Comparing minibinder mutants against a DUF4174 protein

The target is a DUF4174 domain-containing protein from Rhodobacterales.

Target sequence: MFRTAALAGLVMLAAPVAHAAEEAPELPIIEAGEHTLSEFKWEARPLVIFADSPNDPRYLEQLAFIADRPEPLIERDVVVITDTDPDNLSPIRKELRPRDFMIVLIGKDGQKYLRKPFPWEVRELTRSIDKMPVRLQEVQDQRLVR

Starting binder: MTDRERAEELFREIERKYEKNLQLIDVTMAYKGAQEAMRKLESGEASAEDVASELERVLRYVNKRIEAYEAAQ

Predicted starting complex, target first:
């Protein structure tokens, strides 16, 4: 069950109906658990973060990058998925088969666009997202004046 | 309605949306994703339940993109 969708839908019904939510949505960060990557296709862009332990310094550094600059990831419909327990072989871990620390960035089309064994800053993540064909069109809907 | 019938209905609706919105590359890519899902249904690589669920997400995405485009007109 994809539970983060319910959290992203905060709505102020007493306000004018043109806009569903007045507060900025929060970046969803969920544990892999029993989720599958397929449930995110056409809904979100998974950034999957694997480590062998929640105390891995690379894992903590990646989370720190994200915490410092979540807004560009929210704008791009990113869901952060963490898996720091290699002994609990989650469906996502079975599919992506990481070694040690690993990040994997997946598009709305379900393709794996980036796989890195080191933390990456948010700017690099957004640069990668902005090259994805689906994202290019999402940005261009109001900018096709050329 | 069976999951297969549901998937087939969803696919036809996605196809109609695509045919009316040929200028939207994200809709075109989502339609291509729907075509691949239907191919997997036909080949037995994916269950009818999984394909119907994916097509529901495709249709939601397609509708959201069309609505955003129309609001920007």
């Amino acid at each position: 069950m994809f539970r983060t969708a319910a959290l992203a839908g905060l709505v102020m019904l007493a306000a004018p109906v043109a806009h569903a939510a007045e507060e900025a949505p929060e970046l969803p960060i969920i544990e892999a658990g029993e989720h599958t990557l397929s449930e995110f296709k056409w809904e979100a862009r998974p950034l999957v973060i694997f480590a062998d332990s929640p105390n891995d310094p690379r894992y903590l550094e990646q989370l720190a990058f994200i915490a410092d600059r979540p807004e560009p990831l929210i704008e791009r419909d990113v869901v952060v998925i963490t898996d720091t327990d290699p002994d609990n072989l989650s469906p996502i871990r079975k599919e992506l088969r990481p070694r040690d620390f690993m990040i994997v960035l997946i598009g709305k089309d379900g393709q794996k666009y980036l796989r890195k064994p080191f933390p990456w800053e948010v700017r690099e993540l957004t640069r990668s997202i902005d090259k994805m064909p689906v994202r290019l069109q999402e940005v261009q809907d109001q900018r096709l004046v050329r | 309605m069976t999951d297969r019938e549901r998937a087939e209905e969803l696919f036809r609706e996605i196809e109609r949306k695509y045919e009316k919105n040929l200028q939207l590359i994200d809709v075109t890519m989502a339609y291509k994703g729907a075509q691949e899902a239907m191919r997997k249904l036909e080949s037995g690589e994916a269950s009818a339940e999984d394909v119907a669920s994916e097509l529901e997400r495709v249709l939601r995405y397609v509708n959201k993109r069309i609505e955003a485009y129309e609001a920007a007109q």

Every structure and binding effect described here is computed, not measured.

The starting binder is our first template, the design on which mutants are built and against which they are judged. Its V58, in helix 3, rests against target W42. What does V58M do?

Result: The mutation is predicted to impair binding, so the template stays. M58 still meets target W42, and the longer side chain may simply fit less comfortably against the ring.

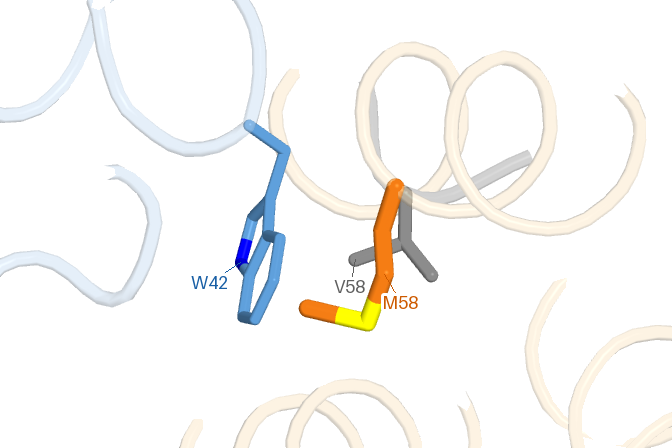
V58M beside target W42, with the old side chain gray, the new one orange and the target residue blue. In every panel, a dashed line is a polar contact in that particular model; the text counts only contacts that most of the models share.

Binder M29, in helix 2, touches target P133 and V134. Binder R57, in helix 3, hydrogen-bonds to the target backbone at S38 and K41 and lies against E39 and E43. How do M29I and R57K fare together?

Result: Predicted binding is about the same, and neither is kept. I29 holds the same partners, while K57 bonds to the target backbone at S38 and E39. These conservative replacements appear to do similar jobs.

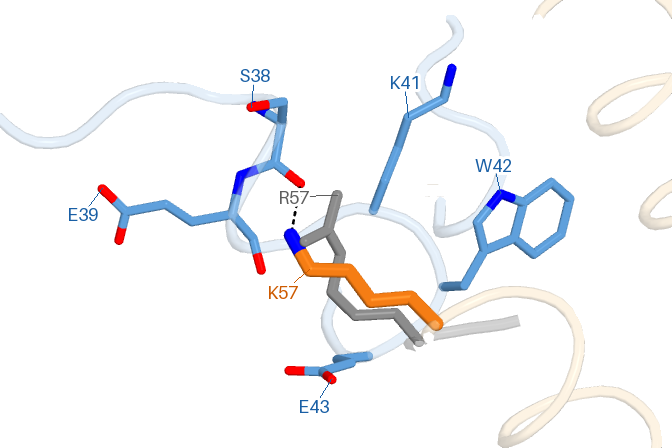
R57K with target S38, E39, K41, W42 and E43.

Binder Y18, in helix 1, has no steady target contact, whereas V58 touches target W42. What follows from Y18H with V58A?

Result: This pair is predicted to improve binding and becomes the template. A58 still touches target W42, and binder D26, M29 and R65 gain contacts with target V134, D109 and Q137, respectively. A smaller side chain may seat better against the tryptophan, though neither mutation is tested alone.

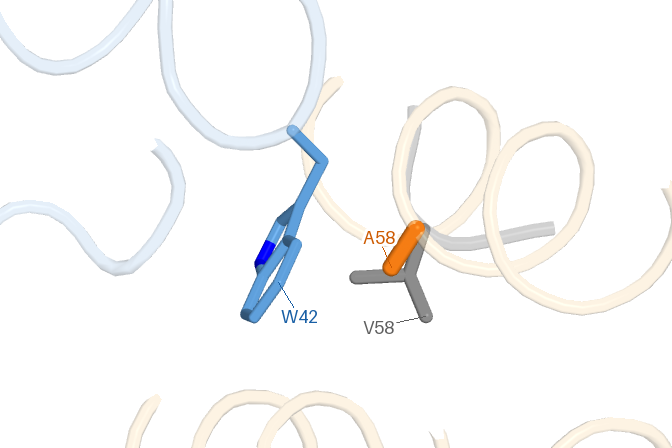
V58A beside target W42.

Binder D26, in helix 2, touches target V134 and Q137 and sits near target D141, another negative charge. What happens with D26T?

Result: It is predicted to impair binding severely and is dropped. The mutant has no reliable modelled position on the target, so contacts cannot explain the loss. Threonine's branching next to the backbone may be awkward here.

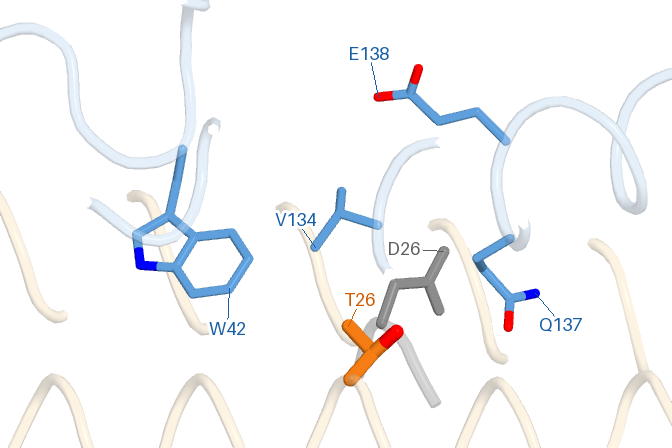
D26T with target W42, V134, Q137 and E138.

Binder S53, in helix 3, makes no lasting contact with the target. Does S53A matter?

Result: Binding is predicted to stay much as it is, and the template keeps serine. Alanine does not engage the target either, which probably explains this.

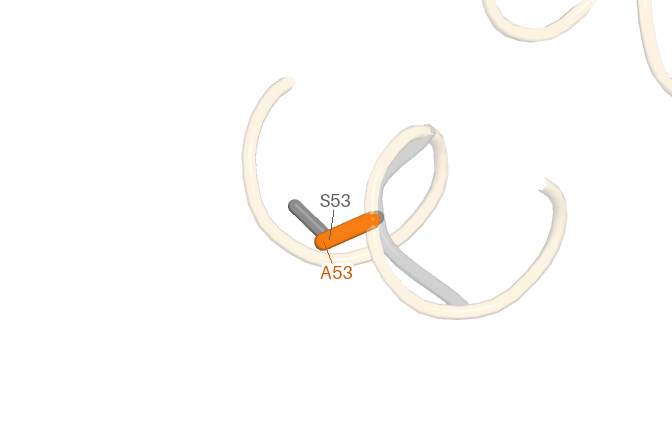
S53A, with no target residue near enough to draw.

Binder E54, in helix 3, lies against target K41 and forms a salt bridge with it. How does E54D compare?

Result: The prediction is impaired binding, so E54 stays. D54 only grazes target W42, and binder R57 loses a hydrogen bond to the backbone of target E39. Aspartate keeps the charge but, one carbon shorter, seems unable to reach the lysine.

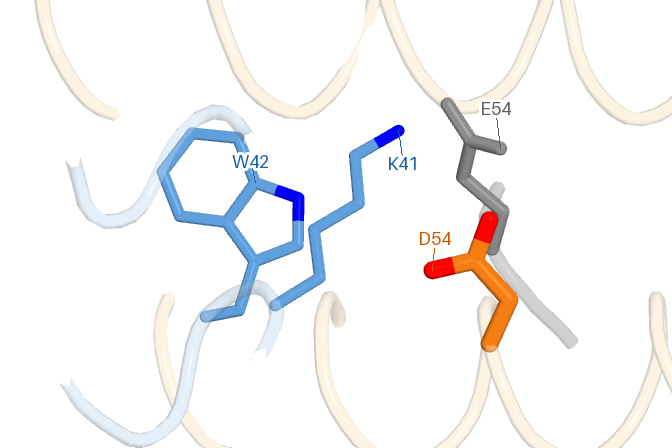
E54D with target K41 and W42.

In this template, binder R57 bonds to the target backbone at S38, E39 and K41 and touches E39 and E43. What would you expect of R57S?

Result: Predicted binding hardly moves, and the template is unchanged. S57 gives up the backbone bonds but touches and hydrogen-bonds to target E43, which may compensate.

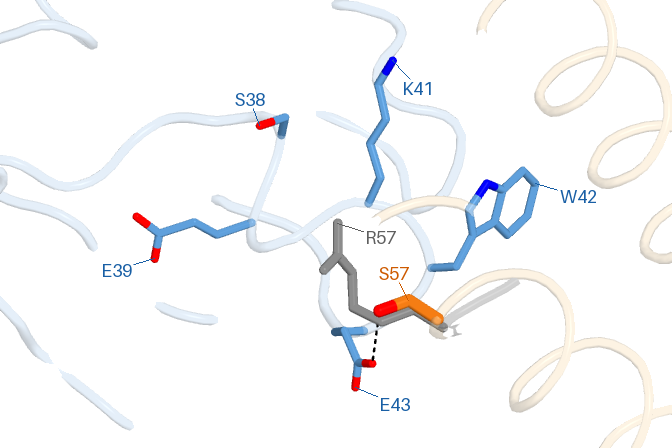
R57S with target S38, E39, K41, W42 and E43.

Return to binder D26, against target V134 and Q137 and near target D141. What does D26S do?

Result: Serine is predicted to improve binding, and this mutant becomes the template. S26 hydrogen-bonds to target Q137 through both backbone and side chain, and binder A68 now touches target D141. Relief of charge repulsion may help, but threonine also removes the charge, so serine's small, unbranched shape probably matters too.

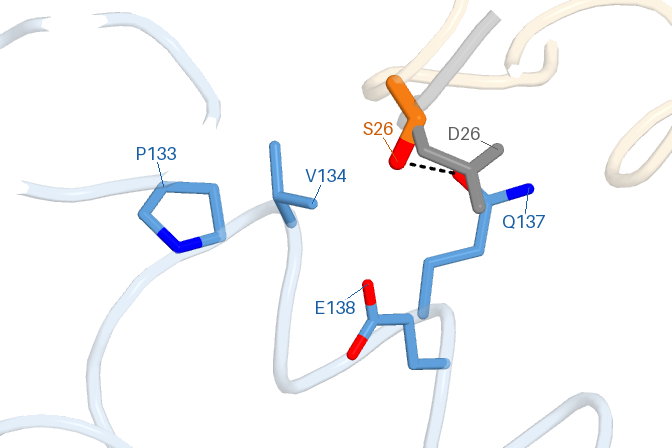
D26S with target P133, V134, Q137 and E138.

Binder Y61, in helix 3, sits among target W42, K108, V134 and E138, and hydrogen-bonds to E138. What is the effect of Y61L?

Result: The mutation is predicted to impair binding greatly, and Y61 is retained. No dependable bound arrangement emerges. Leucine lacks both the broad ring and the hydroxyl, and either loss could be responsible.

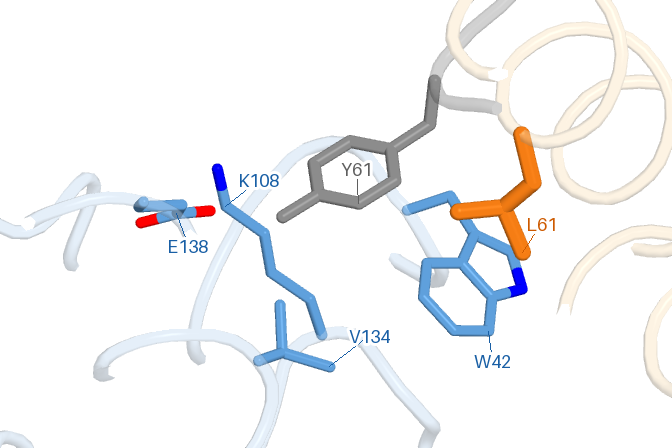
Y61L laid onto the template's pose, with target W42, K108, V134 and E138.

Further along binder helix 3, A68 touches target D141, while A71 has no steady partner. How do A68K and A71G fare?

Result: Together they are predicted to impair binding and are set aside. K68 merely brushes target Q142 and forms no salt bridge with target D141. Lysine may be too bulky, or glycine may loosen the helix; this mutant cannot separate the two.

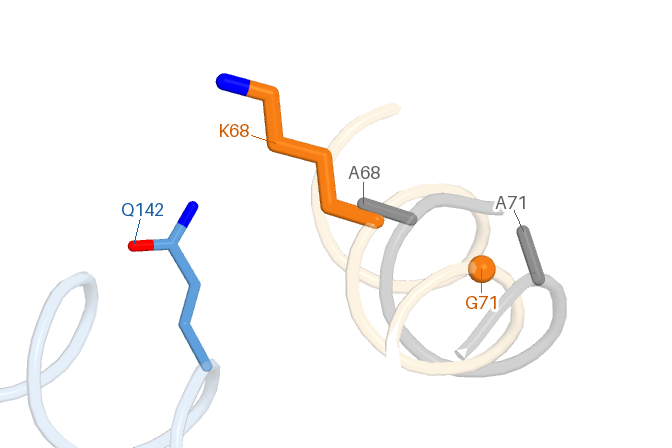
A68K and A71G with target Q142, the old binder laid onto the new pose.

Binder I25, at the start of helix 2, lightly touches target P133 and Q137. What comes of I25G?

Result: It is predicted to improve binding greatly and gives the new template. The binder shifts, and the G25 backbone hydrogen-bonds to target D141. Binder Q23 and L24 gain contacts with target L144 and D141, respectively, while S26 trades its hydrogen bonds to target Q137 for packing. Removing the side chain plausibly lets the backbone approach the target helix.

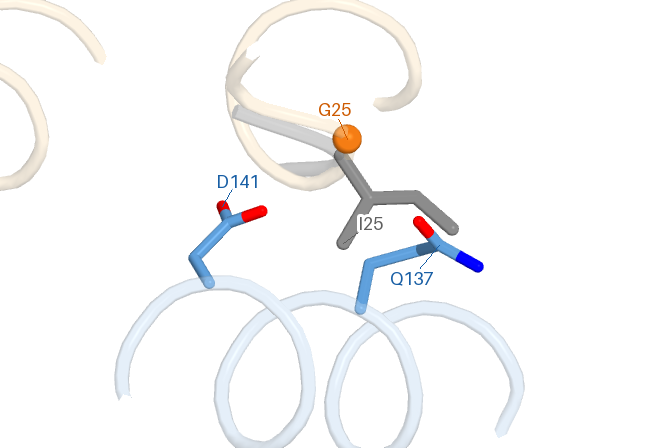
I25G with target Q137 and D141, the old binder laid onto the new pose.

Binder K32, in helix 2, has no stable target contact, and A72, in helix 3, rests on target V145. What about K32L with A72S?

Result: Little changes in predicted binding, and neither is carried forward. Neither new residue steadily touches the target, although binder Q73 now meets target R146. The contact with target V145 seems dispensable.

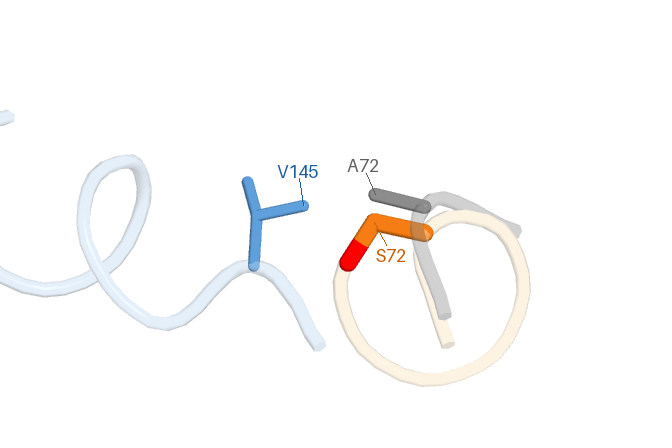
A72S beside target V145.

In the shifted pose, binder R57 bonds to the backbone of target S38 and K41 and touches E39 and E43. What does R57S do in this setting?

Result: Again predicted binding is about level, and R57 stays. Serine once more touches and hydrogen-bonds to target E43, suggesting that this position needs neither length nor positive charge.

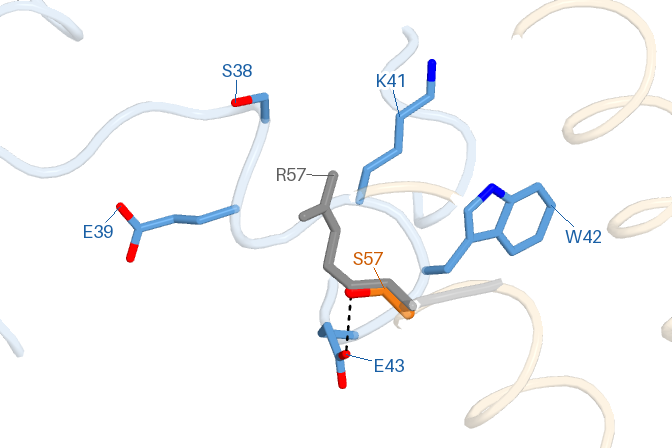
R57S among target S38, E39, K41, W42 and E43.

Binder A58 lies against target W42. How does A58D turn out?

Result: The predicted effect on binding is negligible, so alanine remains. D58 both touches and hydrogen-bonds to target W42, which may offset the cost of placing a charge beside the ring.

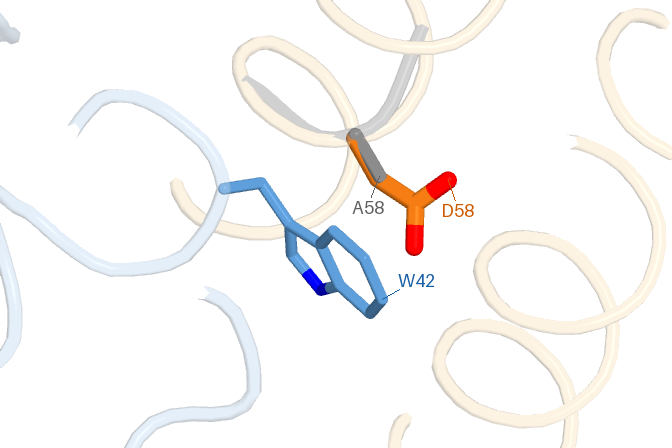
A58D beside target W42, the old binder laid onto the new pose.

Binder A72 contacts target V145. What happens with A72R?

Result: The mutant roughly matches the template in predicted binding and is not adopted. R72 bonds to the backbone of target D141 and touches target Q142. New contacts need not bring a gain, perhaps because fixing a flexible side chain has a cost.

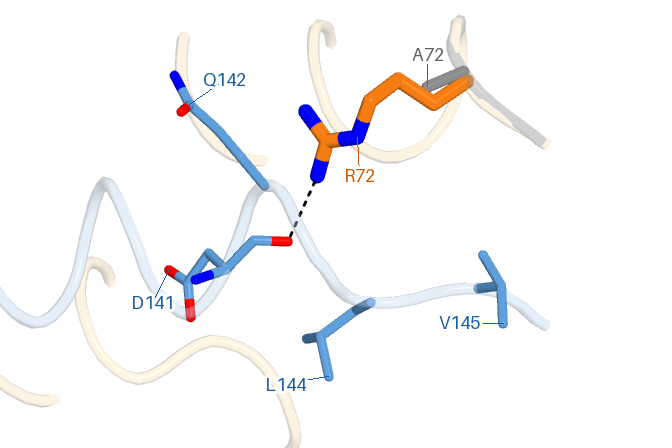
A72R with target D141, Q142, L144 and V145.

Binder E54 forms its salt bridge with target K41, and A58 touches target W42. What do E54F and A58G do together?

Result: They are predicted to impair binding, and the template stands. F54 lies against target K41 and W42 but cannot form a salt bridge, and G58 scarcely reaches the tryptophan. Lost charge pairing, lost packing or a less stable helix could each contribute.

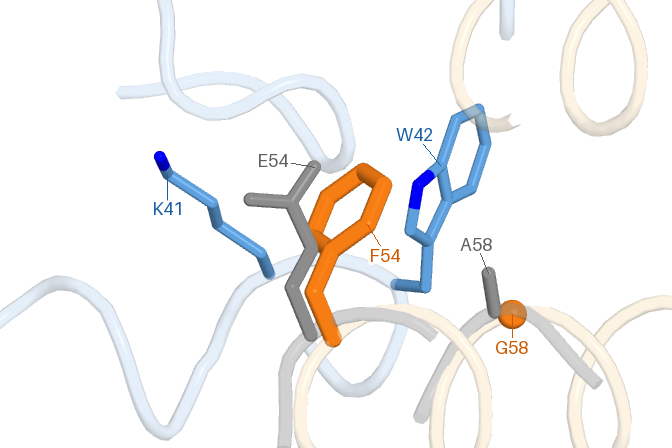
E54F and A58G with target K41 and W42.

The best design overall carries Y18H, I25G, D26S and V58A. It is predicted to bind far better than the start, with a confidently modelled interface.

Its sequence: MTDRERAEELFREIERKHEKNLQLGSVTMAYKGAQEAMRKLESGEASAEDVASELERALRYVNKRIEAYEAAQ

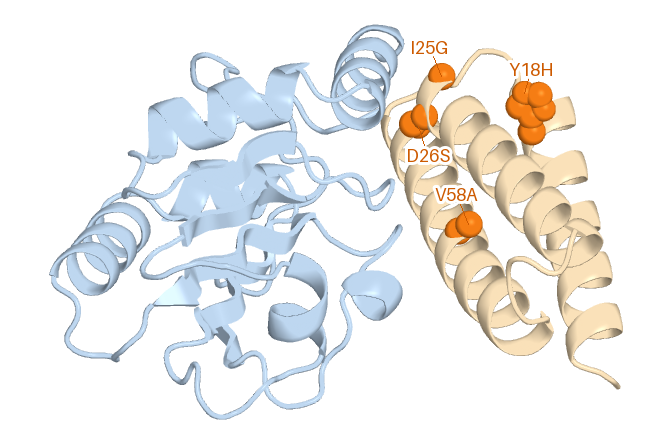
The whole final complex, target pale blue and binder pale orange, with side chains that differ from the start as orange spheres.

What does this target want? On binder helix 3, the predictions favor tyrosine at 61, touching target W42 and K108 and hydrogen-bonding to E138, and glutamate at 54, long enough to pair with target K41. A compact residue suits binder position 58 against target W42, with alanine and aspartate about equal. On binder helix 2, they favor glycine at 25 and serine at 26, both hydrogen-bonded to target D141 in the final model.

Binder M29 covers target P133, V134 and Q137. Binder A30 against target W42 and binder R60 paired with target E43 also belong to the interface, though neither is varied. Binder positions 57 and 72 tolerate quite different side chains.

The predictions argue against leucine at binder position 61, threonine at 26, aspartate at 54 and methionine at 58, and against the combinations A68K with A71G and E54F with A58G.